# Tuning a nanobody against TnpV

The target is the TnpV protein from Mitsuokella multacida.

Target sequence: MKKTSTNKPLYWGTWGNLRAKYLLKNEPKLYYALQAKGKLESYLDGYQEAYTERQDQLVERYEKKFQVYPELRMLNYPLYLSRKMQALQAVRQELTKQIMR

Starting nanobody, numbered sequentially along the chain: QVQLQESGGGTVQPGGSLKLSCSAAPEISRYISFVGWFRQAPGQEREFVAGIELKSGRTYYADSVKGRFTISRDNAMNAVYLQMNSVKAEDTAVYYCAAEVVFIFVSGPELSGYWGQGTQVTVSS

A model of the two together, with the target as the first chain:
Amino acid sequence: MKKTSTNKPLYWGTWGNLRAKYLLKNEPKLYYALQAKGKLESYLDGYQEAYTERQDQLVERYEKKFQVYPELRMLNYPLYLSRKMQALQAVRQELTKQIMR
Amino acid sequence: QVQLQESGGGTVQPGGSLKLSCSAAPEISRYISFVGWFRQAPGQEREFVAGIELKSGRTYYADSVKGRFTISRDNAMNAVYLQMNSVKAEDTAVYYCAAEVVFIFVSGPELSGYWGQGTQVTVSS
């Protein structure tokens, strides 16, 4: 699947950029306070790193839930791919919810 | 522009050893979930040789190479290795590394495969 994003410069990565949009809309005082103190970039980079680690944990959990057995790559790749994508979609949905808080 | 690069190929005598390396570009290396080695001899289909899950460290081997080849990783160097021991004439092939890469974008997950250009291994007496 090819993904083309015209809205990218993901300066702070997927999760950092989403957090920045959230702050501007819902917590603008915090956004501008961080910016005024020169802390905005480190805050968003840290957020990106934390959510990347959270992503790894969620991938492990959902791959177990959806029975994404690594052996399926060799034994039944279409089934592997179907289950893997289900797990990844669940991870995406959960991470997106967590960021919006 | 090169996302995966193999090295270490060459000529080796039967019974000898050779170590192949696969390195990934920094922009994908964090997102790799699985690395596999494949090989293709002239006139044959590409076949699986060995693989490693990067999170768990679990390894997989084709029956034809079990006990002779070892796949391993070096997290500090972002590299995966294939140690080839007790090589046979049948091991002569172009060896490819391949990586399964996972990105999770807000718009949806993306699972992509990357392949290196291949490195020639020739076992000759």
């Amino acid at each position: 699947m090819k993904k083309t994003s015209t809205n990218k410069p993901l300066y702070w990565g997927t999760w950092g950029n989403l957090r920045a949009k959230y702050l501007l809309k819902n917590e603008p005082k915090l956004y501008y306070a961080l910016q005024a103190k020169g802390k905005l970039e480190s805050y968003l980079d840290g957020y990106q790193e934390a959510y990347t680690e959270r992503q790894d944990q969620l991938v492990e959990r959902y791959e177990k839930k959806f029975q994404v057995y690594p052996e399926l790559r060799m034994l039944n790749y279409p089934l592997y791919l179907s289950r893997k994508m289900q797990a990844l979609q669940a991870v995406r949905q959960e991470l997106t919810k967590q960021i919006m808080r | 522009q090169v996302q995966l690069q193999e090295s270490g190929g060459g000529t080796v005598q039967p019974g000898g050893s050779l170590k192949l390396s696969c390195s990934a570009a920094p922009e994908i290396s964090r997102y790799i979930s699985f690395v596999g080695w494949f090989r293709q001899a002239p006139g044959q289909e590409r076949e699986f040789v060995a693989g490693i899950e990067l999170k768990s460290g679990r390894t997989y081997y084709a029956d034809s190479v079990k006990g002779r080849f070892t796949i391993s990783r070096d997290n500090a160097m972002n590299a995966v290795y294939l140690q080839m021991n007790s090589v046979k004439a049948e091991d002569t092939a172009v060896y490819y590394c391949a990586a399964e890469v996972v990105f999770i974008f807000v718009s949806g997950p993306e699972l992509s495969g990357y392949w290196g250009q291949g490195t020639q291994v020739t076992v000759s007496s």

Every structure and binding outcome here is a prediction from a modeled interface, not a measurement.

## Trial 1

Q: Is E53Q + I104Y + P109Y + E110D likely to gain or lose affinity relative to the starting design?

A: It is predicted to lose a great deal. In the starting design, CDR3 residues I104 and P109 rest on a largely hydrophobic target patch around L88, and CDR2 residue E53 forms a salt bridge with target R73. The variant has no reliable pose. Tyrosines may crowd the patch, and glutamine gives up the charge pairing. The starting design remains the running best.

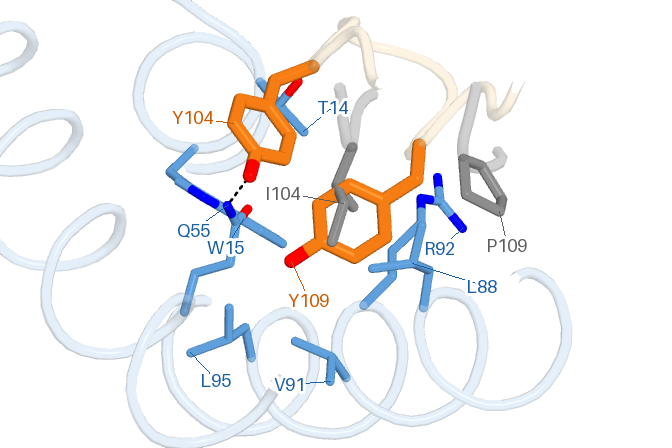
I104Y and P109Y near target W15, L88 and R92, with old side chains gray, new ones orange and target residues blue. These views use one predicted model apiece and draw its polar contacts as dashes; a bond that most other predictions lack is treated as absent in the text.

## Trial 2

Q: Does Y60R + E100D retain, exceed or fall short of the running best's binding?

A: It is predicted to fall short. Binder Y60 in CDR2 lies against target P70, while E100 in CDR3 forms salt bridges with target R73 and K84 and hydrogen-bonds to Y80. Aspartate keeps the charge but may lack the reach, though the variant's pose is too uncertain to tell.

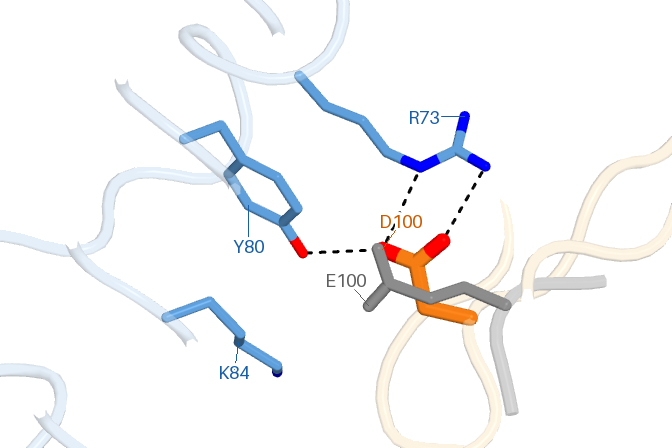
E100D beside target R73, Y80 and K84.

## Trial 3

Q: Would Y31D + E53R bind better or worse than the running best?

A: Better, by prediction, and both changes are carried forward. The pose shifts. In CDR1, where Y31 had no stable contact, D31 hydrogen-bonds to target T14 and Q48, and neighboring R30 gains a salt bridge with target D45. Binder position 53 leaves target R73 and pairs with D56 and E63 instead. This charge matching along an acidic helical face seems to outweigh lost contacts, such as binder F48 on target M74.

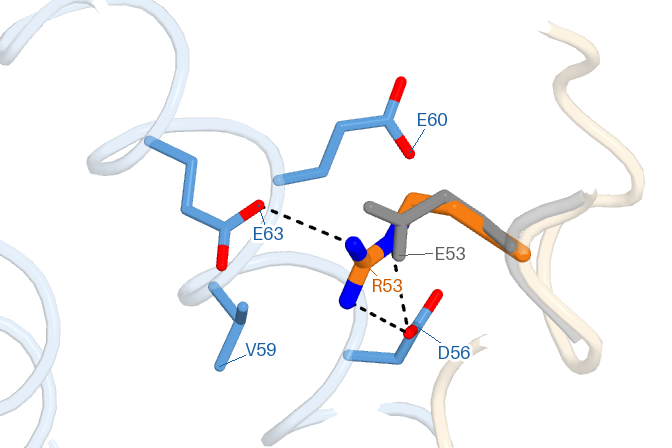
E53R near target D56, E60 and E63, with the old binder laid onto the new pose.

## Trial 4

Q: Is R30D + I104N likely to gain or lose affinity?

A: A large loss is expected. Binder R30 pairs with target D45 and E49, which would probably repel an aspartate. Binder I104 nestles among target L88, V91 and L95, a poor setting for polar asparagine. Either could explain why no dependable pose emerges.

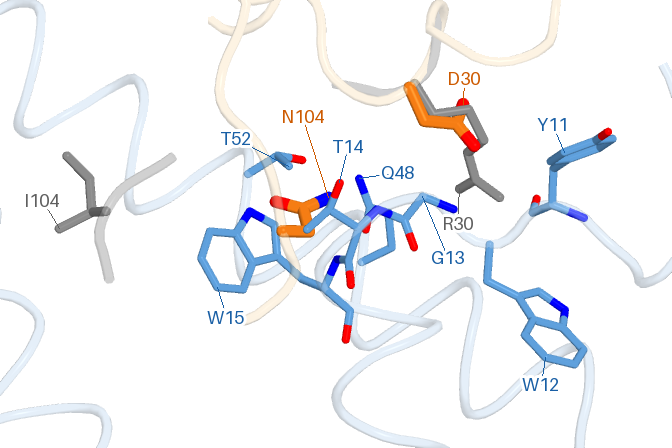
R30D and I104N near target W12, W15 and Q48, with the variant laid onto the earlier pose.

## Trial 5

Q: Does D31Y + R53E + F103R + V106G retain, exceed or fall short of the running best's binding?

A: It falls far short in the prediction. The pose changes, and the reverted binder positions 31 and 53 lose their partners. In CDR3, R103 trades phenylalanine's packing on target T14 and W15 for a salt bridge with D56, and G106 loses a backbone hydrogen bond to target R92. The new bridge apparently cannot compensate.

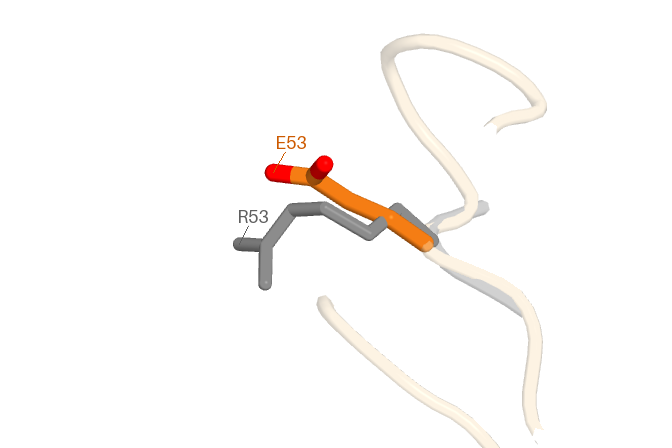
R53E, with the old binder laid onto the new pose and no target residue near enough to draw.

## Trial 6

Q: Would D31N + I104L + F105V bind better or worse?

A: Much worse, as modeled. Binder N31 loses aspartate's hydrogen bonds, and R30 lets go of target D45. L104 keeps much of isoleucine's packing but misses target L95, while the smaller V105 no longer rests on target W15. CDR1 and CDR3 both appear to loosen.

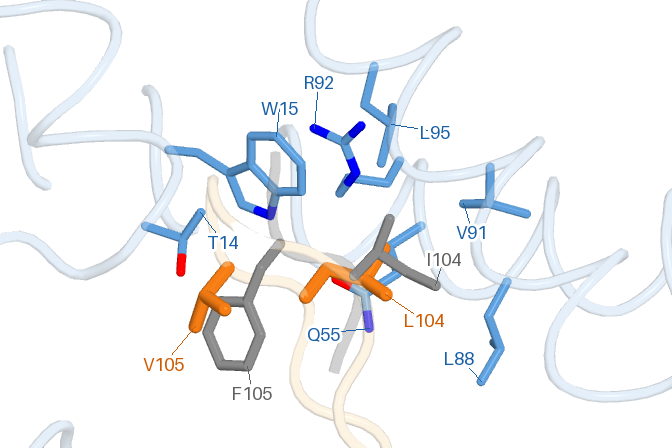
I104L and F105V near target W15, L88 and L95, with the old binder laid onto the new pose.

## Trial 7

Q: Is P26M + V106A + P109M likely to gain or lose affinity?

A: It is predicted to gain, and becomes the running best. Binder M109 lies on target L88 and Q89, as proline did, and its flexible nonpolar chain may fit that surface well. A106 keeps the backbone hydrogen bond to target R92, and M26 has no stable contact. Binder R53 adds a salt bridge with target E60, but no single change can be credited.

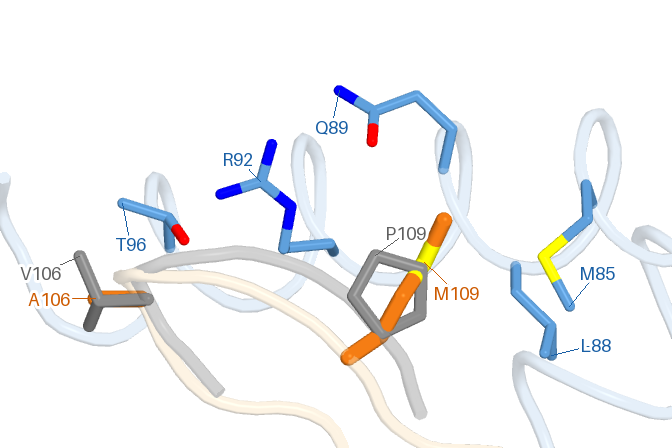
P109M and V106A near target M85, L88, Q89 and R92.

## Trial 8

Q: Does M26I + R58S + F105W + S112T retain, exceed or fall short of the running best's binding?

A: It is predicted to exceed it, so all four changes are kept. Binder W105 offers target W15 a broader ring than phenylalanine did. In CDR2, S58 hydrogen-bonds to target E60 where arginine only leaned on it, although binder R53 loses its bridge to E60. I26 grazes target Y11, and T112 makes no lasting contact. The larger ring and new hydrogen bond are plausible contributors.

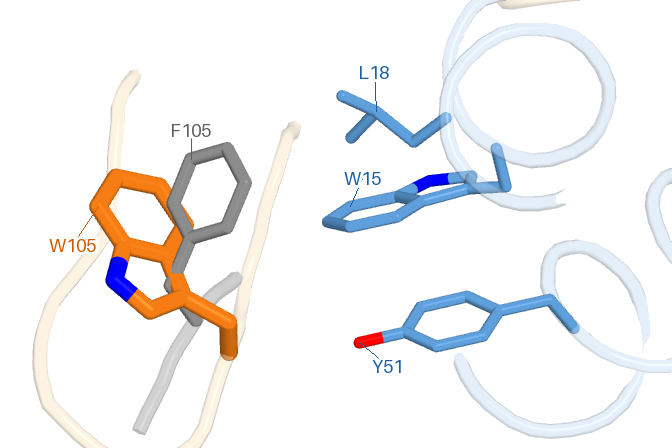
F105W near target W15, L18 and Y51.

## Trial 9

Q: Would L54I + F103L bind better or worse?

A: Better, in the model, making this the running best. Binder L103 covers target T14 and W15 as phenylalanine did, and position 54 still has no stable contact. Elsewhere, binder I26 settles onto target Y11 while R53 loses its bridge to target D56. These contacts do not clearly explain the gain.

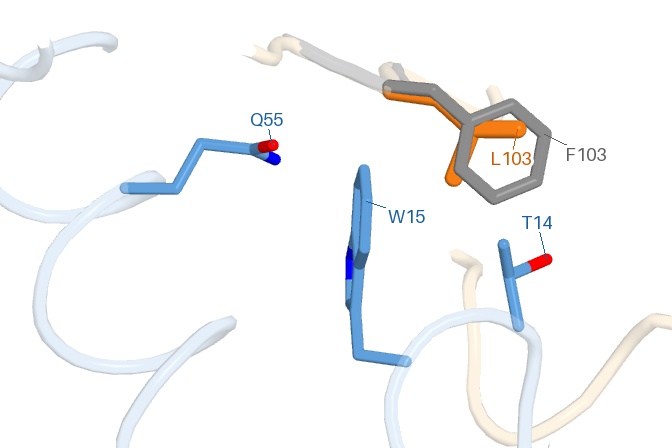
F103L near target T14, W15 and Q55.

## Trial 10

Q: Is S58D + Y60F + L103T likely to gain or lose affinity?

A: A steep loss is predicted, and the pose is uncertain. Binder S58 hydrogen-bonds to target E60, so aspartate there risks repulsion. T103 offers target W15 less nonpolar surface than leucine, and F60 removes a hydroxyl from the ring resting on target P70.

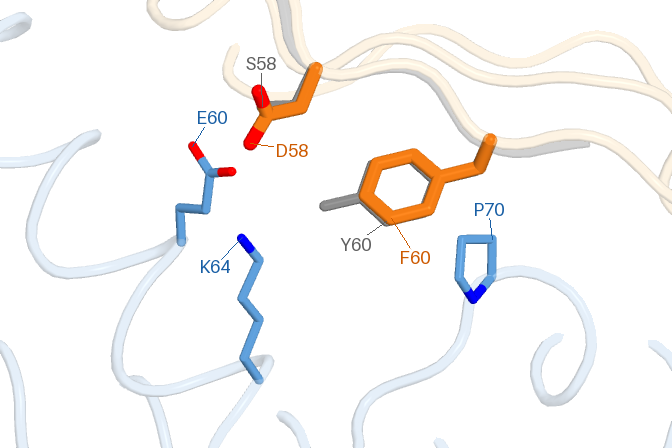
Y60F and S58D near target E60, K64 and P70, with the variant laid onto the earlier pose.

## Trial 11

Q: Does R30H + S33A retain, exceed or fall short of the running best's binding?

A: It is expected to fall far short. Histidine, shorter and mostly neutral, loses binder R30's salt bridges with target D45 and E49. Neighboring contacts go too, including binder I26 on target Y11. Since binder S33 only brushed target D56, losing the arginine is the likelier cause.

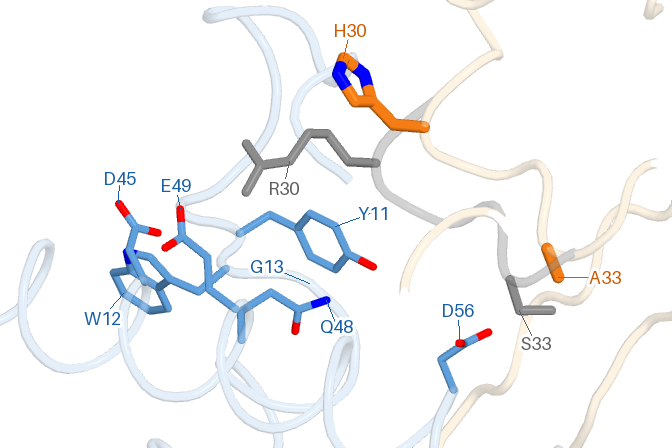
R30H and S33A near target W12, D45, E49 and D56.

## Trial 12

Q: Would D31T + V102I + I104Y bind better or worse?

A: Far worse, by prediction. Binder T31 loses the hydrogen bonds to target T14 and Q48, and other CDR1 contacts fall away. I102 adds packing on target V59 and Y104 reaches W15, but both lose backbone hydrogen bonds to target Q55, and Y104 misses L95. Added bulk does not seem to replace those interactions.

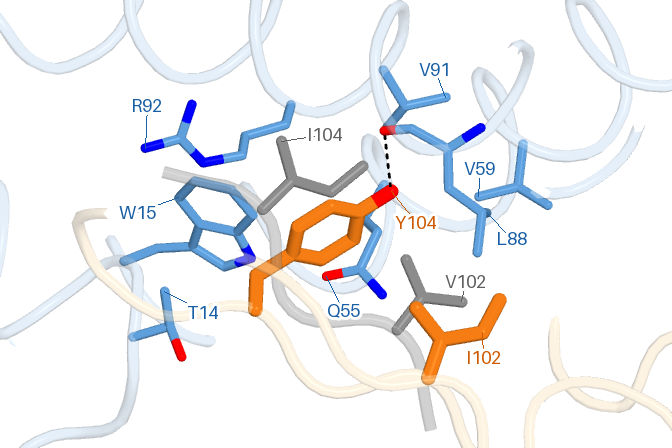
I104Y and V102I near target W15, Q55, V59 and L88.

## Trial 13

Q: Is I104L + M109K likely to gain or lose affinity?

A: It is predicted to lose heavily, with no trustworthy pose. Binder M109 lies on target M85, L88 and Q89, where lysine would bring a charge onto largely nonpolar ground. Leucine at binder position 104 branches differently from isoleucine and may fit less snugly.

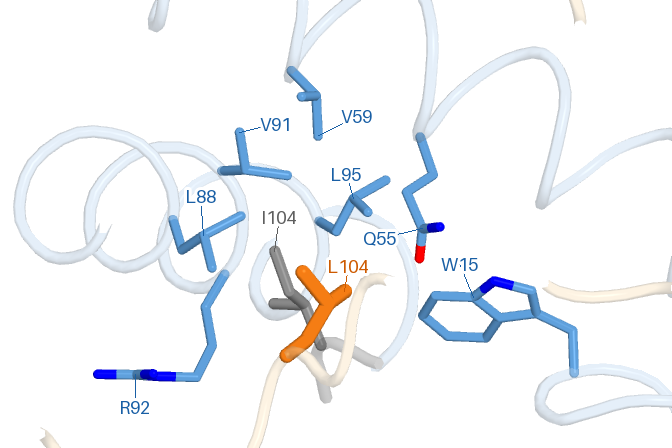
I104L near target L88, V91, R92 and L95.

## Trial 14

Q: Does S33R + S56H + Y60R retain, exceed or fall short of the running best's binding?

A: The prediction has it falling short. Binder R33 forms a new salt bridge with target D56, and R60 with target E71. However, H56 loses serine's hydrogen bond to target E60, and binder K55 leaves target T52. The new charge pairs may come at the expense of CDR2's existing fit.

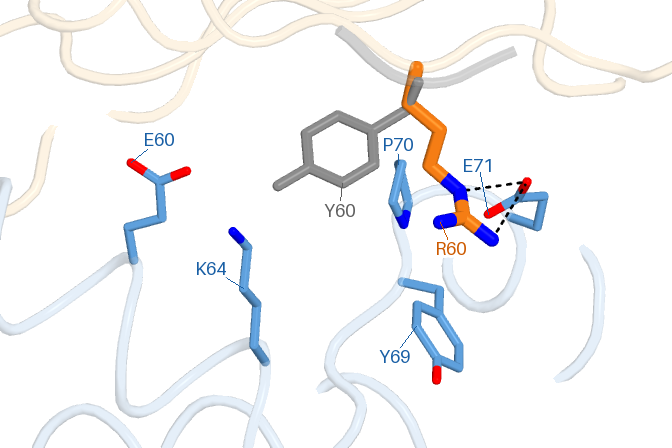
Y60R near target Y69, P70 and E71.

## Trial 15

Q: Would F34M + R53S + S56K + I104L bind better or worse?

A: Much worse, according to the model, which finds no convincing pose. The changes remove binder F34's ring from target P70, R53's charge from target E63 and S56's hydroxyl from target E60, and they reshape the hydrophobic side chain at 104. Their effects cannot be separated.

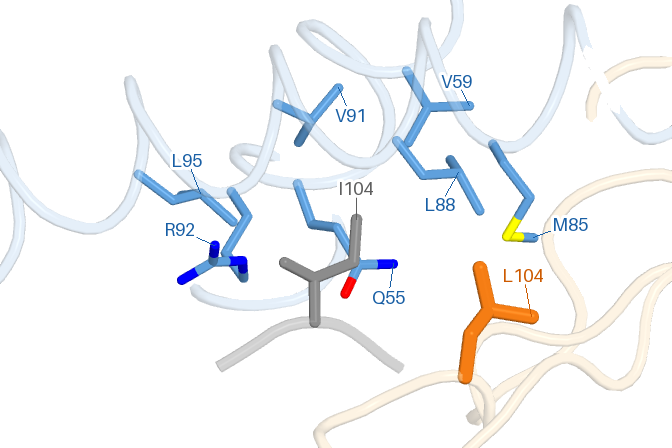
I104L near target Q55, L88 and L95, with the variant laid onto the earlier pose.

## Trial 16

Q: Is E27Q + I32V likely to gain or lose affinity?

A: Likely neither; predicted affinity holds, and the running best stays. Binder Q27 loses glutamate's packing on target Y11, and V32 loses a faint touch on target D56. These CDR1 contacts therefore look dispensable.

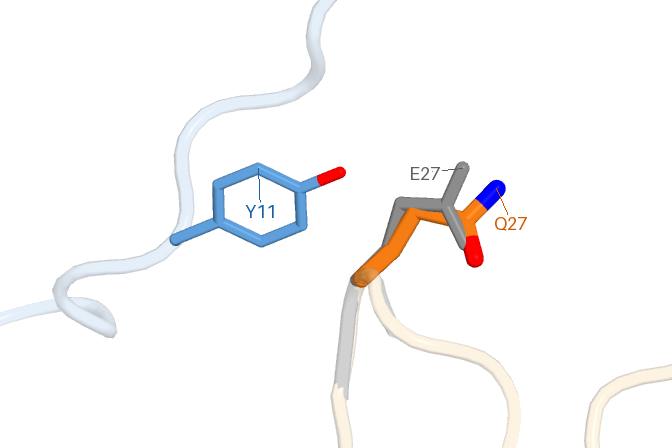
E27Q beside target Y11.

## Trial 17

Q: Does F34V + K55L + A106V retain, exceed or fall short of the running best's binding?

A: It is predicted to fall far short. Binder L55 still lies against the acidic helix but cannot make lysine's salt bridge with target E49 or hydrogen bond to T52. The smaller V34 loses target P70. V106 keeps the backbone bond to target R92, so the other two changes are more suspect.

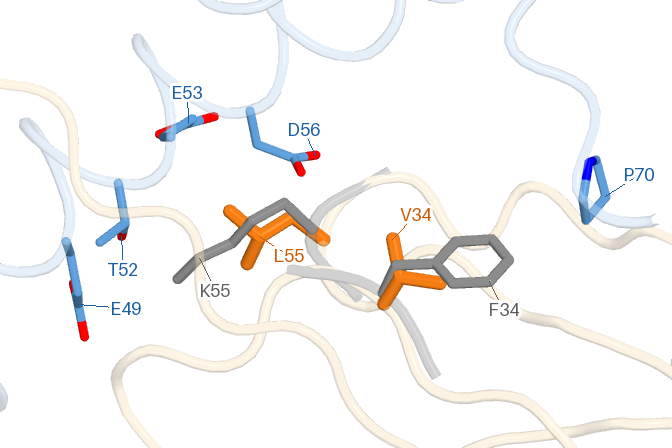
K55L and F34V near target E49, T52, D56 and P70.

## Trial 18

Q: Would D31N + A106N bind better or worse?

A: Far worse, as computed. Binder N106 keeps the backbone bond to target R92 and adds packing on L18. N31 again loses its hold on target T14 and Q48, and neighboring CDR1 contacts go with it. Asparagine is nearly aspartate's shape, which suggests that the charged carboxylate matters here.

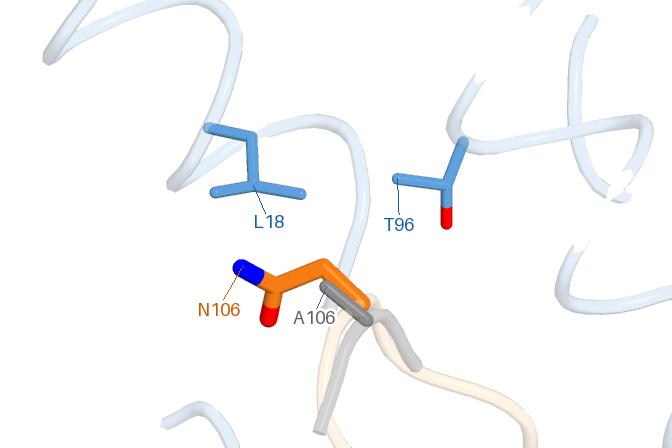
A106N near target L18 and T96, with the old binder laid onto the new pose.

## Trial 19

Q: Is Y60F + E100D + G108M + L111V likely to gain or lose affinity?

A: A large loss is predicted, without a reliable pose. Shortening binder E100 and L111 may pull both away from target K84. M108 adds bulk where glycine skims target R92, and F60 drops a hydroxyl near target P70. None is isolated as the cause.

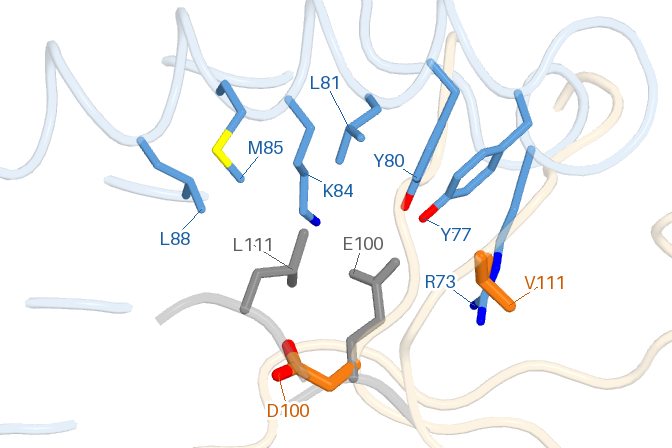
E100D and L111V near target R73, Y80 and K84, with the variant laid onto the earlier pose.

## The overall best

The design from trial 9 is the overall best, with a confidently modeled interface and far better predicted binding than the start. It carries P26I + Y31D + E53R + L54I + R58S + F103L + F105W + V106A + P109M + S112T.

Final sequence: QVQLQESGGGTVQPGGSLKLSCSAAIEISRDISFVGWFRQAPGQEREFVAGIRIKSGSTYYADSVKGRFTISRDNAMNAVYLQMNSVKAEDTAVYYCAAEVVLIWASGMELTGYWGQGTQVTVSS

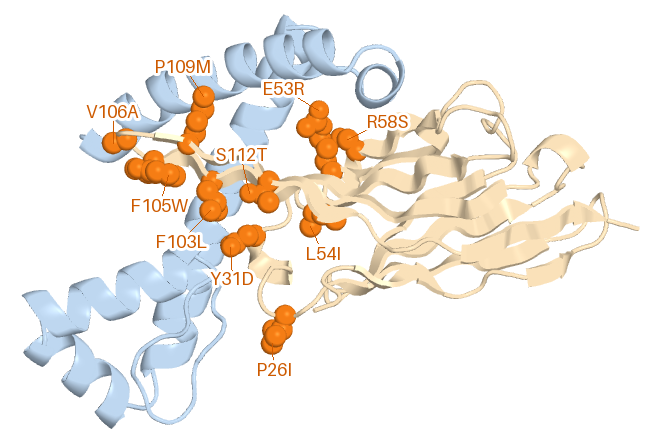
The final complex, with the target pale blue, the binder pale orange and side chains that differ from the start as orange spheres.

## What TnpV wants from a binder

Because changes came in groups, these preferences are inferences. In CDR1, the predictions favor R30 against target D45 and E49, and D31 hydrogen-bonding to target T14 and Q48. In CDR2, they favor positive R53 and K55 facing target E63 and E49, with small serines at 56 and 58 bonding to target E60.

In CDR3, they favor nonpolar side chains: L103 and W105 on target W15, I104 among target L88, V91 and L95, and M109 on target M85 and L88. Binder A106 bonds to target R92 through its backbone, and E100 reaches target R73 and K84.

The predictions argue against acids facing the acidic helix, polar or charged side chains on the hydrophobic patch, and shortening E100. Every variant replacing R30, D31 or I104 is predicted to bind far worse, even with a similar side chain.